The target is a bacterial Tc1-like transposase DDE domain-containing protein.

Target sequence: MAVDEALKGNRNNLPVLVMFQDEARFGRLSLPQRCWAPAPMRPVVVQGVVREYSYTYAALAPMSGEMDWMIASSMNTTEMTAFLRHVGSRHSDQFVVMVLDGAPSHRAIQLAIPENMALVRLPPYSPELNPVEHLWDEIREKHFANRVFDSVGAVIAQVVDAIDNWESSPDAVRSLSAWPWIVESLQSS

Starting nanobody, numbered sequentially along the chain: QVQLVESGGGLVQAGGSLRLSCAASGITISNYDMAWYRQDPGKQRALVARIAYRGRIYYDDSVKGRFTISRDNAKNTVHLQMNSLKPEDTAVYYCNALGRYTPAEYWGQGTQVTVSS

Modelled complex:
């Protein structure tokens, strides 16, 4: 089992924390994916002039409801390394098994992994296996649908508010993410 | 500009107490995990105590029951109350701030704690 193999890195016998990781992009223009724009609402063409985005890295632990997150100005291997170090530092009393997607970008470059962490990769292009995708869906639907923001700072403030609400409700995080197959997989390991 | 300024270090007899303080400027500590690290000669800095921005507290096993970390968000300060000090507690102690949602990390200059037997 990939989790069992990852646990061999837990040389200090620290309590284990299994987390799922994902990234999302948030921009100043958020067109609804499930709702057609009303007739008077024009499609907003971001004509290459307004390409201001904020990127959010998140990790969540389905069993405990714990979350970590990082806001970044880009999405690349350097920022991913910084995020993993960030999580490792925040959980220095635990051993983190970080489950992430199998995207080629996560494979292409050496990632510096904290000593209290091991990575487990999901199959490529399998968002249905990553509960963090549901976190993004909830945030986009509740906080971003049909919104236009005056600045990247306003986008960041909205993300912070959304994540604050989730961080303050570990039971809600568990309800979103502790799917039967995840619970069964972690118990059988 | 961000600054963390430690104070309260010094020389103390075994069994005694010290209170370390960390005054922060340039940041609002309520958005940071605050921690105390120590550094022994020739070694890397080691975590002694951490208080997360959400309030979760961690202590290294060697200091549990003797040290207490606390934060005062209104005064923008973090404290480490060090009781029942042992010669093994002798080290340079550093204040650390780790960003809630950015990779920003800041360190103080360190304060020497010396515990004589």
């Amino acid at each position: 089992m990939a989790v069992d193999e990852a646990l061999k890195g837990n040389r200090n016998n620290l309590p284990v924390l299994v987390m799922f990781q994902d990234e999302a992009r948030f921009g100043r223009l958020s067109l609804p994916q499930r709702c057609w724009a009303p007739a008077p609402m024009r499609p907003v063409v971001v004509q290459g002039v307004v390409r201001e985005y904020s990127y959010t890295y998140a990790a969540l632990a389905p069993m405990s409801g714990e979350m970590d997150w990082m806001i970044a100005s880009s999405m690349n291997t350097t920022e991913m390394t910084a995020f993993l170090r960030h999580v490792g530092s925040r959980h220095s009393d635990q051993f983190v098994v970080m489950v992430l997607d199998g995207a080629p970008s996560h494979r292409a470059i050496q990632l510096a992994i904290p000593e209290n962490m091991a990575l487990v990769r999901l199959p490529p292009y399998s968002p249905e296996l990553n509960p963090v995708e549901h976190l993004w869906d909830e945030i986009r639907e509740k906080h971003f649908a049909n919104r236009v923001f005056d600045s990247v700072g306003a986008v960041i403030a909205q993300v912070v508010d959304a994540i604050d609400n989730w961080e303050s409700s570990p039971d809600a995080v568990r309800s979103l993410s502790a799917w039967p197959w995840i619970v069964e997989s972690l118990q059988s390991s | 500009q961000v600054q963390l300024v430690e104070s309260g270090g010094g020389l103390v007899q075994a069994g005694g107490s010290l209170r370390l303080s960390c005054a922060a400027s340039g940041i609002t500590i309520s958005n940071y995990d605050m921690a105390w690290y120590r550094q022994d000669p020739g070694k890397q800095r080691a975590l002694v105590a951490r208080i997360a921005y959400r309030g979760r507290i961690y202590y290294d096993d060697s200091v549990k029951g003797r040290f207490t970390i606390s934060r005062d968000n209104a005064k923008n300060t973090v404290h480490l109350q060090m009781n029942s000090l042992k010669p093994e507690d002798t080290a340079v102690y550093y204040c650390n701030a780790l960003g809630r949602y950015t990779p920003a990390e800041y360190w103080g200059q360190g304060t020497q704690v010396t515990v004589s037997s």

All structures and binding outcomes here are computed predictions, with no affinity measurements behind them.

The first swap, R56L in the binder's CDR2, is predicted to be damaging. R56 forms a salt bridge with D93 in a target loop, and with leucine in its place the complex can no longer be modelled with confidence. Leucine is shorter and uncharged, so the likely cost is the loss of a positive partner for that aspartate.

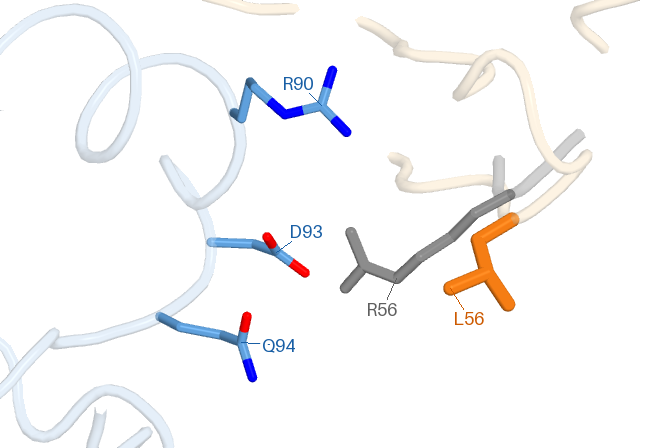
R56L near target R90, D93 and Q94, with the old side chain in gray, the new one in orange and the target's residues in blue. Each close-up shows one of several predicted models, with close polar atoms joined by dashes; the description keeps to bonds found in a majority of the models.

L98Q, in CDR3, is also predicted to be damaging. The starting leucine rests against the target's H86, on a helix, whereas the glutamine variant has no reliable placement on the target. The histidine ring may be better served by a nonpolar neighbor than by an amide, which gives up favorable contacts with water when buried.

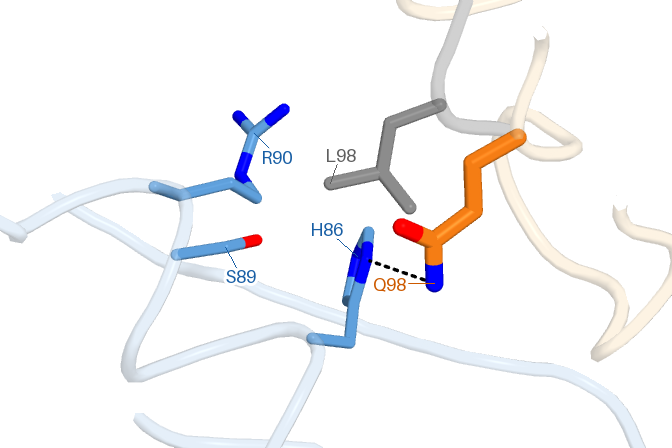
L98Q beside target H86, S89 and R90.

Nearby in CDR3, R100P comes out as damaging in the prediction. R100 forms salt bridges with the target's D164 and E167, and its backbone hydrogen-bonds to H86. The proline variant yields no dependable complex. Proline removes the charge, lacks a backbone NH and restricts the loop's shape, and this swap alone cannot tell those effects apart.

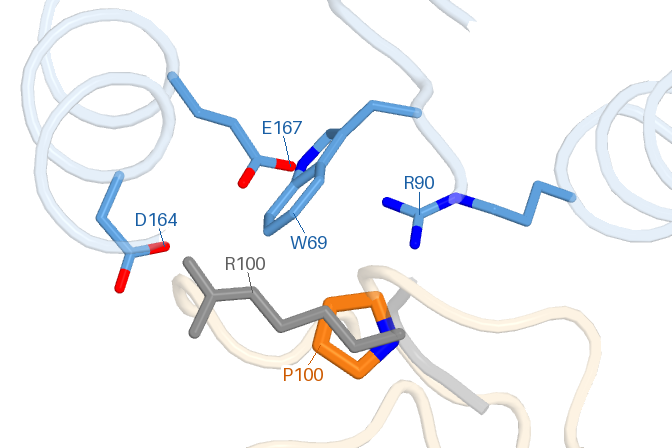
R100P with target W69, R90, D164 and E167.

Y58V, in CDR2, is predicted to be tolerated, with no clear gain or loss. The tyrosine lies against the target's D93, while the smaller valine only grazes S92. Binder Y53 also loses touch with target R90, and binder R54 loses a hydrogen bond to the backbone of target E167. The ring at 58 seems dispensable, but removing it brings no benefit, so the starting sequence remains the working design.

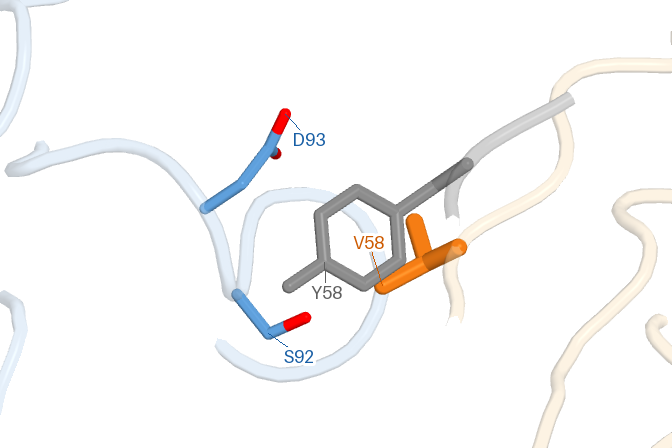
Y58V next to target S92 and D93.

The prediction for D33E, in CDR1, is that it is damaging. D33 makes a salt bridge with the target's R90, and the glutamate variant cannot be placed with confidence. Since the charge is unchanged, the extra methylene is the suspect: this site may need its carboxylate held close to the backbone.

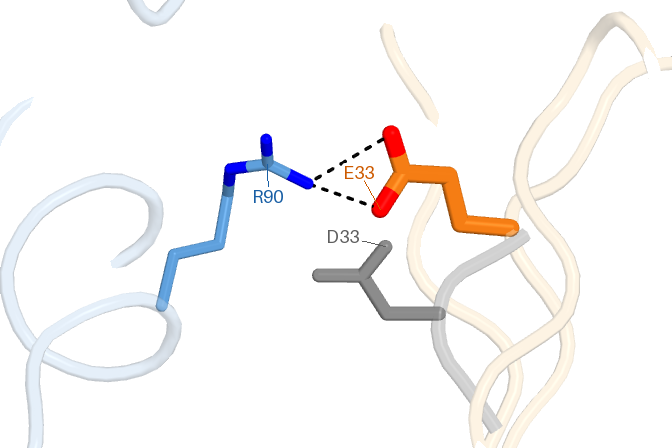
D33E opposite target R90.

At the same position, D33Q is predicted to be damaging too, again leaving the binding geometry uncertain. Glutamine can hydrogen-bond, but it is longer than aspartate and neutral, so it cannot reproduce the salt bridge with target R90. Both swaps are consistent with a preference for a short, acidic side chain.

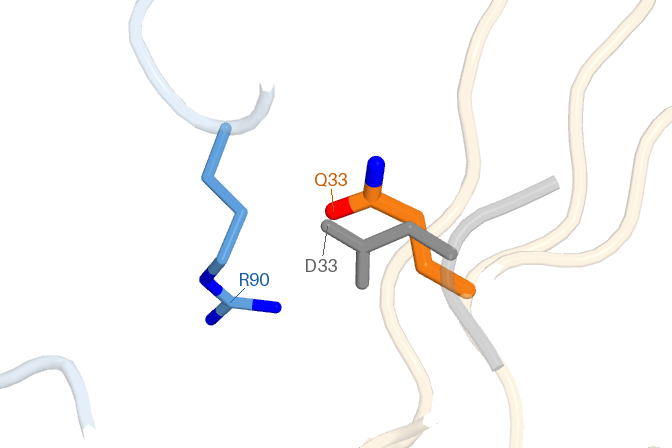
D33Q facing target R90.

T102F, in CDR3, is predicted to be strongly advantageous. The threonine only brushes the target's M70, I71 and H86. Phenylalanine settles against M70 and A72 on a strand and T78, E79 and A82 on a helix, and its backbone hydrogen-bonds to the backbone of target I71, a bond that binder Y101 gives up. The large nonpolar ring probably fills a space between strand and helix that threonine leaves mostly empty.

CDR2 adjusts as well. Binder R54 gains a salt bridge and a hydrogen bond to the backbone at target D164, and meets S168, while losing its bond to the E167 backbone. Binder Y53 parts from target R90. This variant becomes the working design.

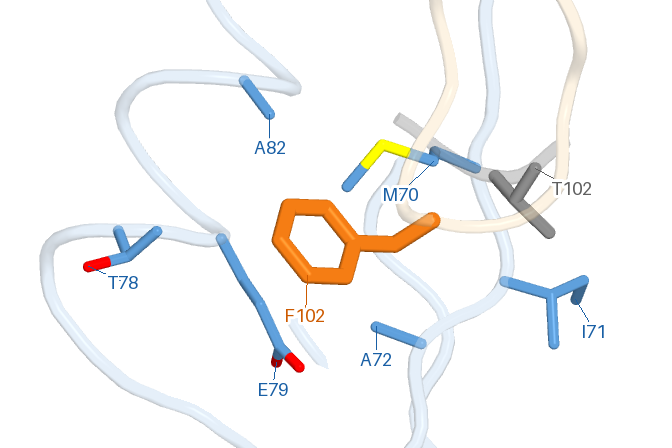
T102F among target M70, I71, A72, T78, E79 and A82, with the old binder laid onto the new pose.

On this new background, D33W is predicted to be severely damaging. The aspartate's salt bridge to target R90 is no longer possible, and no trustworthy arrangement of the two proteins emerges. Tryptophan can stack with arginine in other settings, but here its bulk and lack of charge appear to be a poor substitute for a small acid.

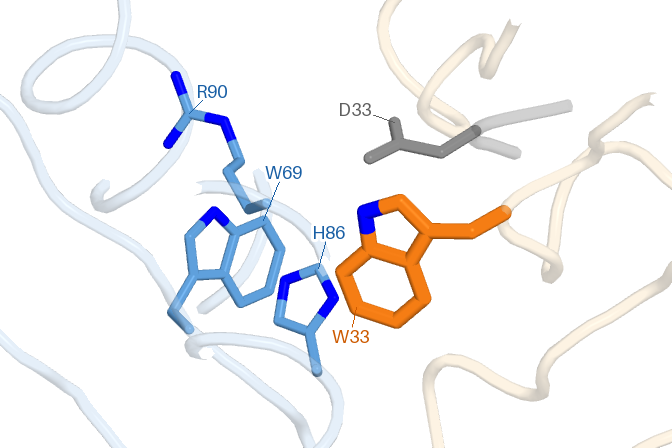
D33W with target W69, H86 and R90.

E105W, in CDR3, is predicted to be a damaging swap. E105 forms a salt bridge with R85 on the target's helix, and tryptophan keeps only a packing contact with that arginine. Elsewhere, binder L98 reaches target R90 and binder R54 stops lying against target E167. The result suggests that R85 is better matched by an opposite charge than by a broad aromatic surface.

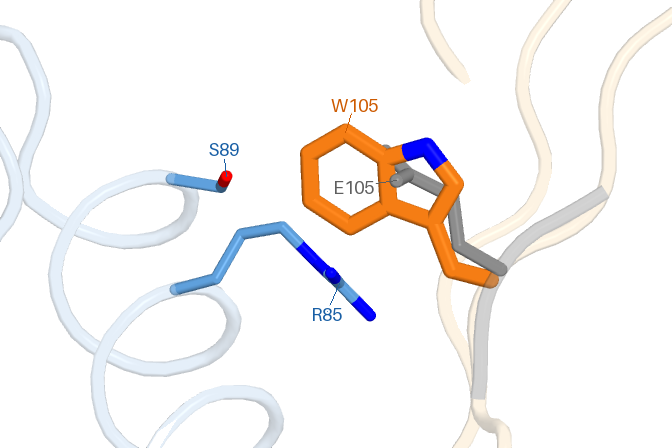
E105W alongside target R85 and S89.

In CDR2, Y53W is likewise predicted to be damaging. The tyrosine both leans on the target's E167 and hydrogen-bonds to it, while tryptophan contacts W69 and D164 instead. Binder R100 loses its salt bridge with target D164 and ends up near the like-charged R90. Binder R56 loses a salt bridge with target E66, and binder R54 its packing against E167. Although binder A104 picks up target M70, the larger ring seems to unsettle a network of polar contacts that tyrosine fits.

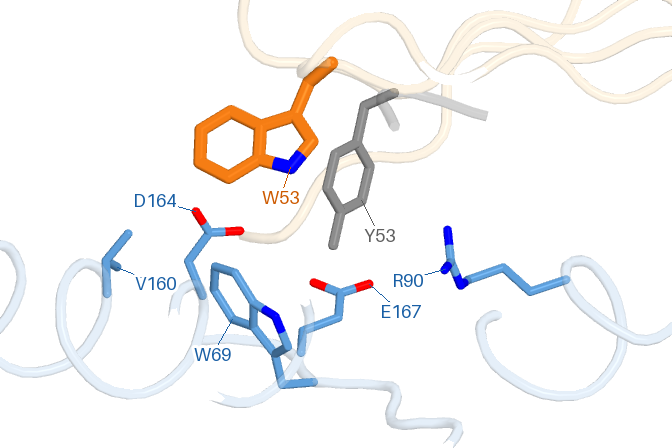
Y53W amid target W69, R90, V160, D164 and E167.

D33E, now made with F102 present, is predicted to be very damaging. This time the complex can be modelled, and glutamate keeps the salt bridge with target R90. The losses lie in CDR2: Y53 no longer hydrogen-bonds to target E167, R54 releases the backbone of target D164, and R56 loses target E66. A new hydrogen bond from binder Q44 to target E115 does not make up the difference. Accommodating the longer acid may displace the neighboring loop, so a preserved salt bridge is not enough to make a swap harmless.

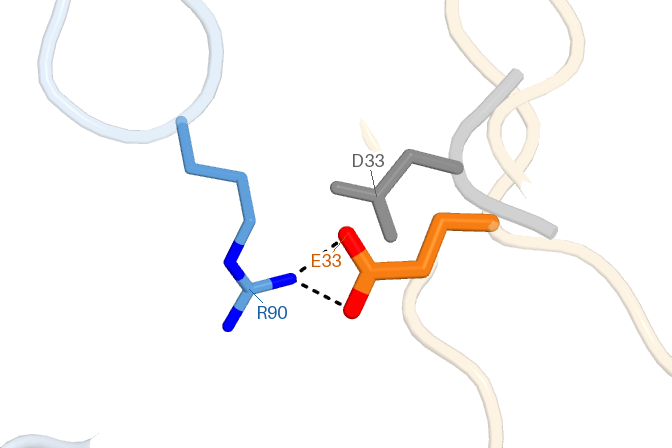
D33E in the F102 background, with target R90.

Y101I, in CDR3, is predicted to be damaging. The tyrosine spans the target's I71 on the strand and V160 on a helix. Isoleucine keeps I71 but exchanges V160 for I156, and the binder shifts on the target. Binder Y53 loses its hydrogen bond to target E167, binder R54 loses its bond to the D164 backbone and its packing against E167, and binder R100 approaches the positive target R90. Isoleucine suits this greasy patch chemically, so its shape, branched right next to the backbone, may be the problem.

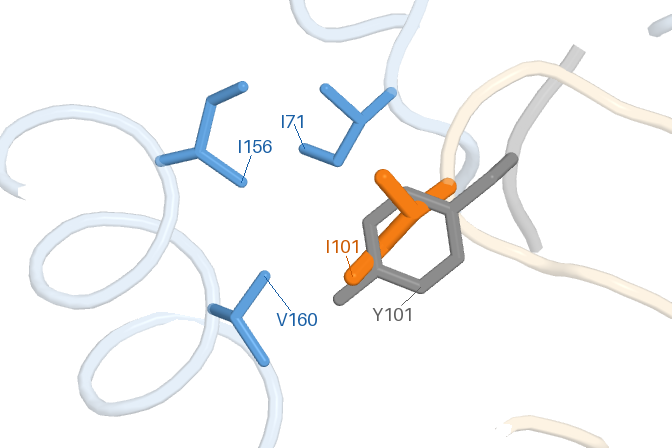
Y101I against target I71, I156 and V160.

R100N is predicted to be advantageous. In the working design, R100 lies against the target's W69, pairs backbone to backbone with I71 and forms a salt bridge with D164. Asparagine retains the W69 and I71 contacts and gives up the salt bridge, so the contacts alone do not explain the gain. One possibility is that a neutral residue sits more comfortably near target R90, which the arginine approaches in the Y53W and Y101I variants, while binder R54 still supplies a charge for D164. N100 joins F102 in the working design.

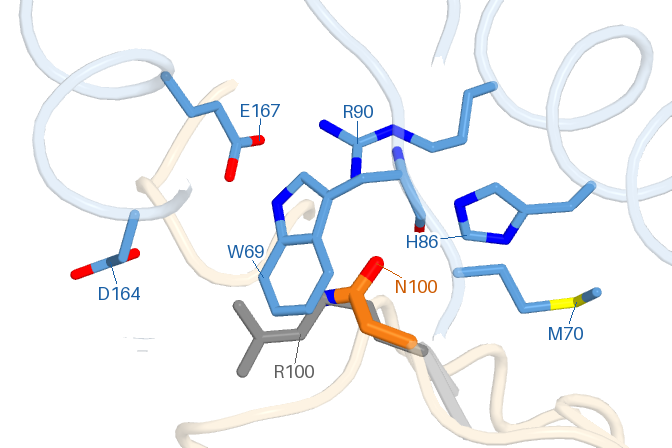
R100N surrounded by target W69, M70, H86, R90, D164 and E167.

G99T, in CDR3, is predicted to be tolerated, leaving the design about where it was. Both residues hydrogen-bond to the target's H86 through their backbone, and the added side chain finds no partner. Nearby, binder L98 gains target S89, N100 bonds to the backbone of target W69, and Y101 reaches target I156. In CDR2, R54 loses its bond to the target's D164 backbone and its salt bridge with E167, and R56 loses target E66. These changes seem to cancel, and glycine stays.

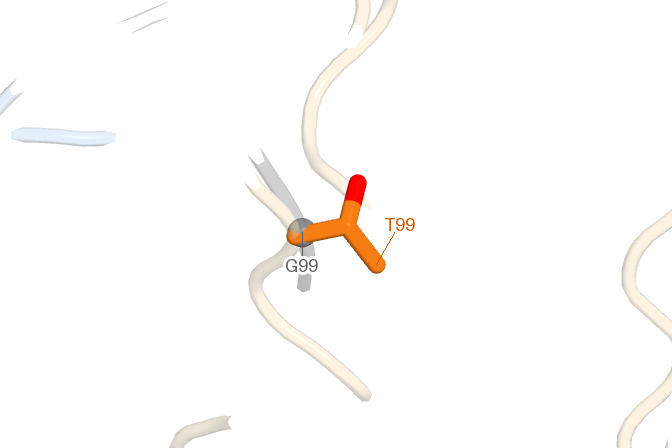
G99T, with no target residue close enough to be drawn.

For N100A, the predicted effect is heavily damaging. Asparagine rests on the target's W69 and pairs its backbone with I71, but the alanine variant gives no credible model of the complex. Alanine could in principle make the same backbone bond, which points to the side chain as important, perhaps for covering W69 or steadying the loop. Evidently the benefit of R100N is more than a matter of removing charge or bulk.

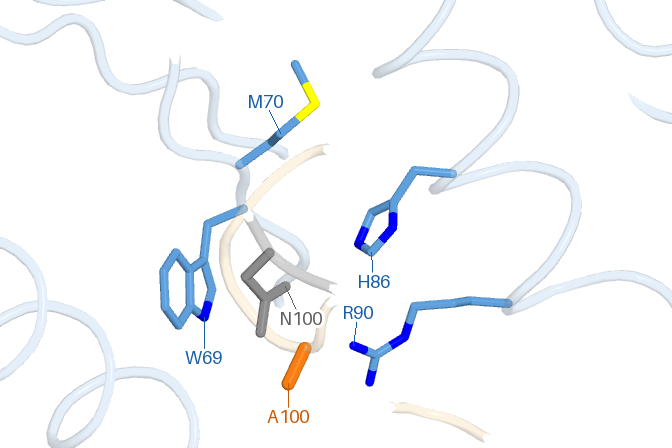
N100A near target W69, M70, H86 and R90, with the variant laid onto the earlier design's pose.

A104N, further along CDR3, is predicted to be advantageous. Alanine touches the target's M70. Asparagine keeps that contact and adds a hydrogen bond to the backbone of A82, on the helix that binder F102 also contacts. The short amide plausibly helps fasten the loop across strand and helix. The working design now carries N104 as well.

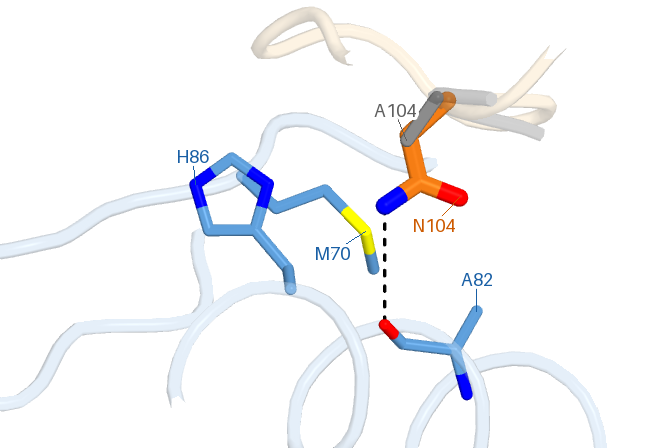
A104N beside target M70, A82 and H86.

Y101L is predicted to be tolerated, with essentially no change. Leucine keeps the tyrosine's contact with target I71 and lets go of V160. Neither the aromatic ring nor the V160 contact therefore looks essential. Leucine branches farther from the backbone than isoleucine, which may explain why it fares better, though the two swaps are made on different backgrounds. The working design keeps Y101.

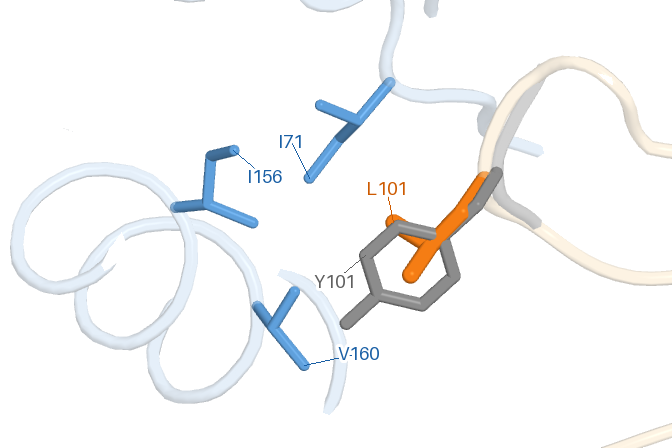
Y101L with target I71, I156 and V160.

N104V is predicted to be damaging. Valine touches the target's M70 and A82, but its side chain cannot make asparagine's hydrogen bond to the A82 backbone. Binder N100 gains a hydrogen bond to target H86, while binder Y101 loses target V160. Alanine and valine both fall short of asparagine, which supports the idea that the polar bond matters more here than added nonpolar surface.

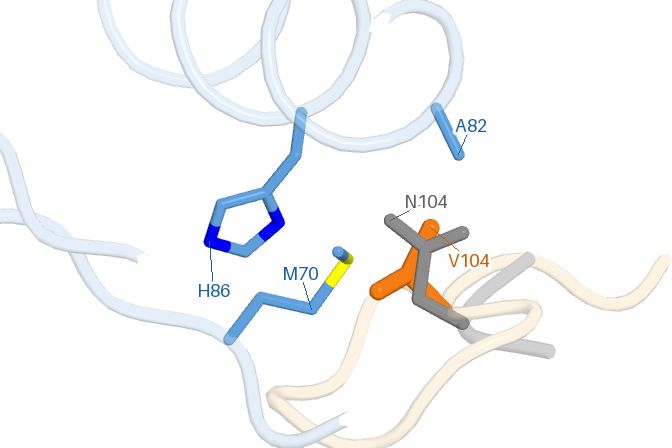
N104V next to target M70, A82 and H86.

The best design overall is R100N+T102F+A104N, with all of its swaps in CDR3. Its interface is modelled with confidence, and it is predicted to bind far better than the starting nanobody.

Final sequence: QVQLVESGGGLVQAGGSLRLSCAASGITISNYDMAWYRQDPGKQRALVARIAYRGRIYYDDSVKGRFTISRDNAKNTVHLQMNSLKPEDTAVYYCNALGNYFPNEYWGQGTQVTVSS

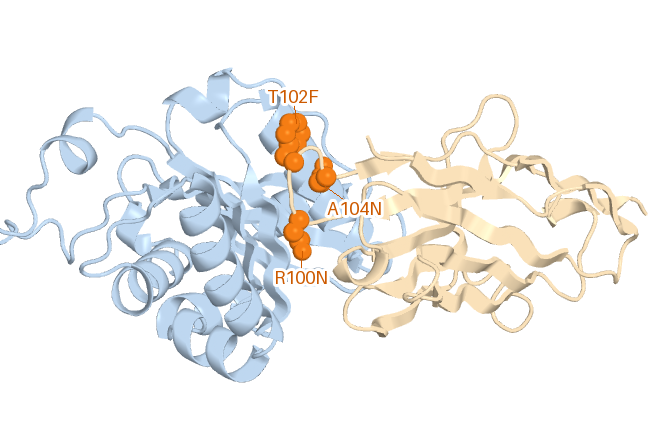
The whole final complex, with the target in pale blue, the binder in pale orange and the side chains that differ from the start as orange spheres.

Against this target, the predictions favor a CDR3 that pairs its backbone with the target strand at I71 and sets a large nonpolar ring, F102, between that strand and the helix bearing T78, E79 and A82. Short amides suit the binder positions on either side, with N100 against target W69 and N104 bonded to the backbone of target A82. Position 101 takes tyrosine or leucine against target I71, and leucine at 98 suits target H86.

Around this core, the predictions favor well-fitted charged and polar partners: binder D33 for target R90, E105 for R85, R56 for D93 and E66, and Y53 for E167. Binder R54, never swapped itself, engages target D164 and E167. Positions 58 and 99 appear more forgiving, each accepting the swap tried there.

The predictions disfavor a longer or neutral side chain at 33, tryptophan at 53 or 105, leucine at 56, glutamine at 98, proline or alanine at 100, isoleucine at 101 and valine at 104. Several of these coincide with weakened CDR2 contacts around target D164 and E167, so a swap is best judged across the whole interface as well as at its own site.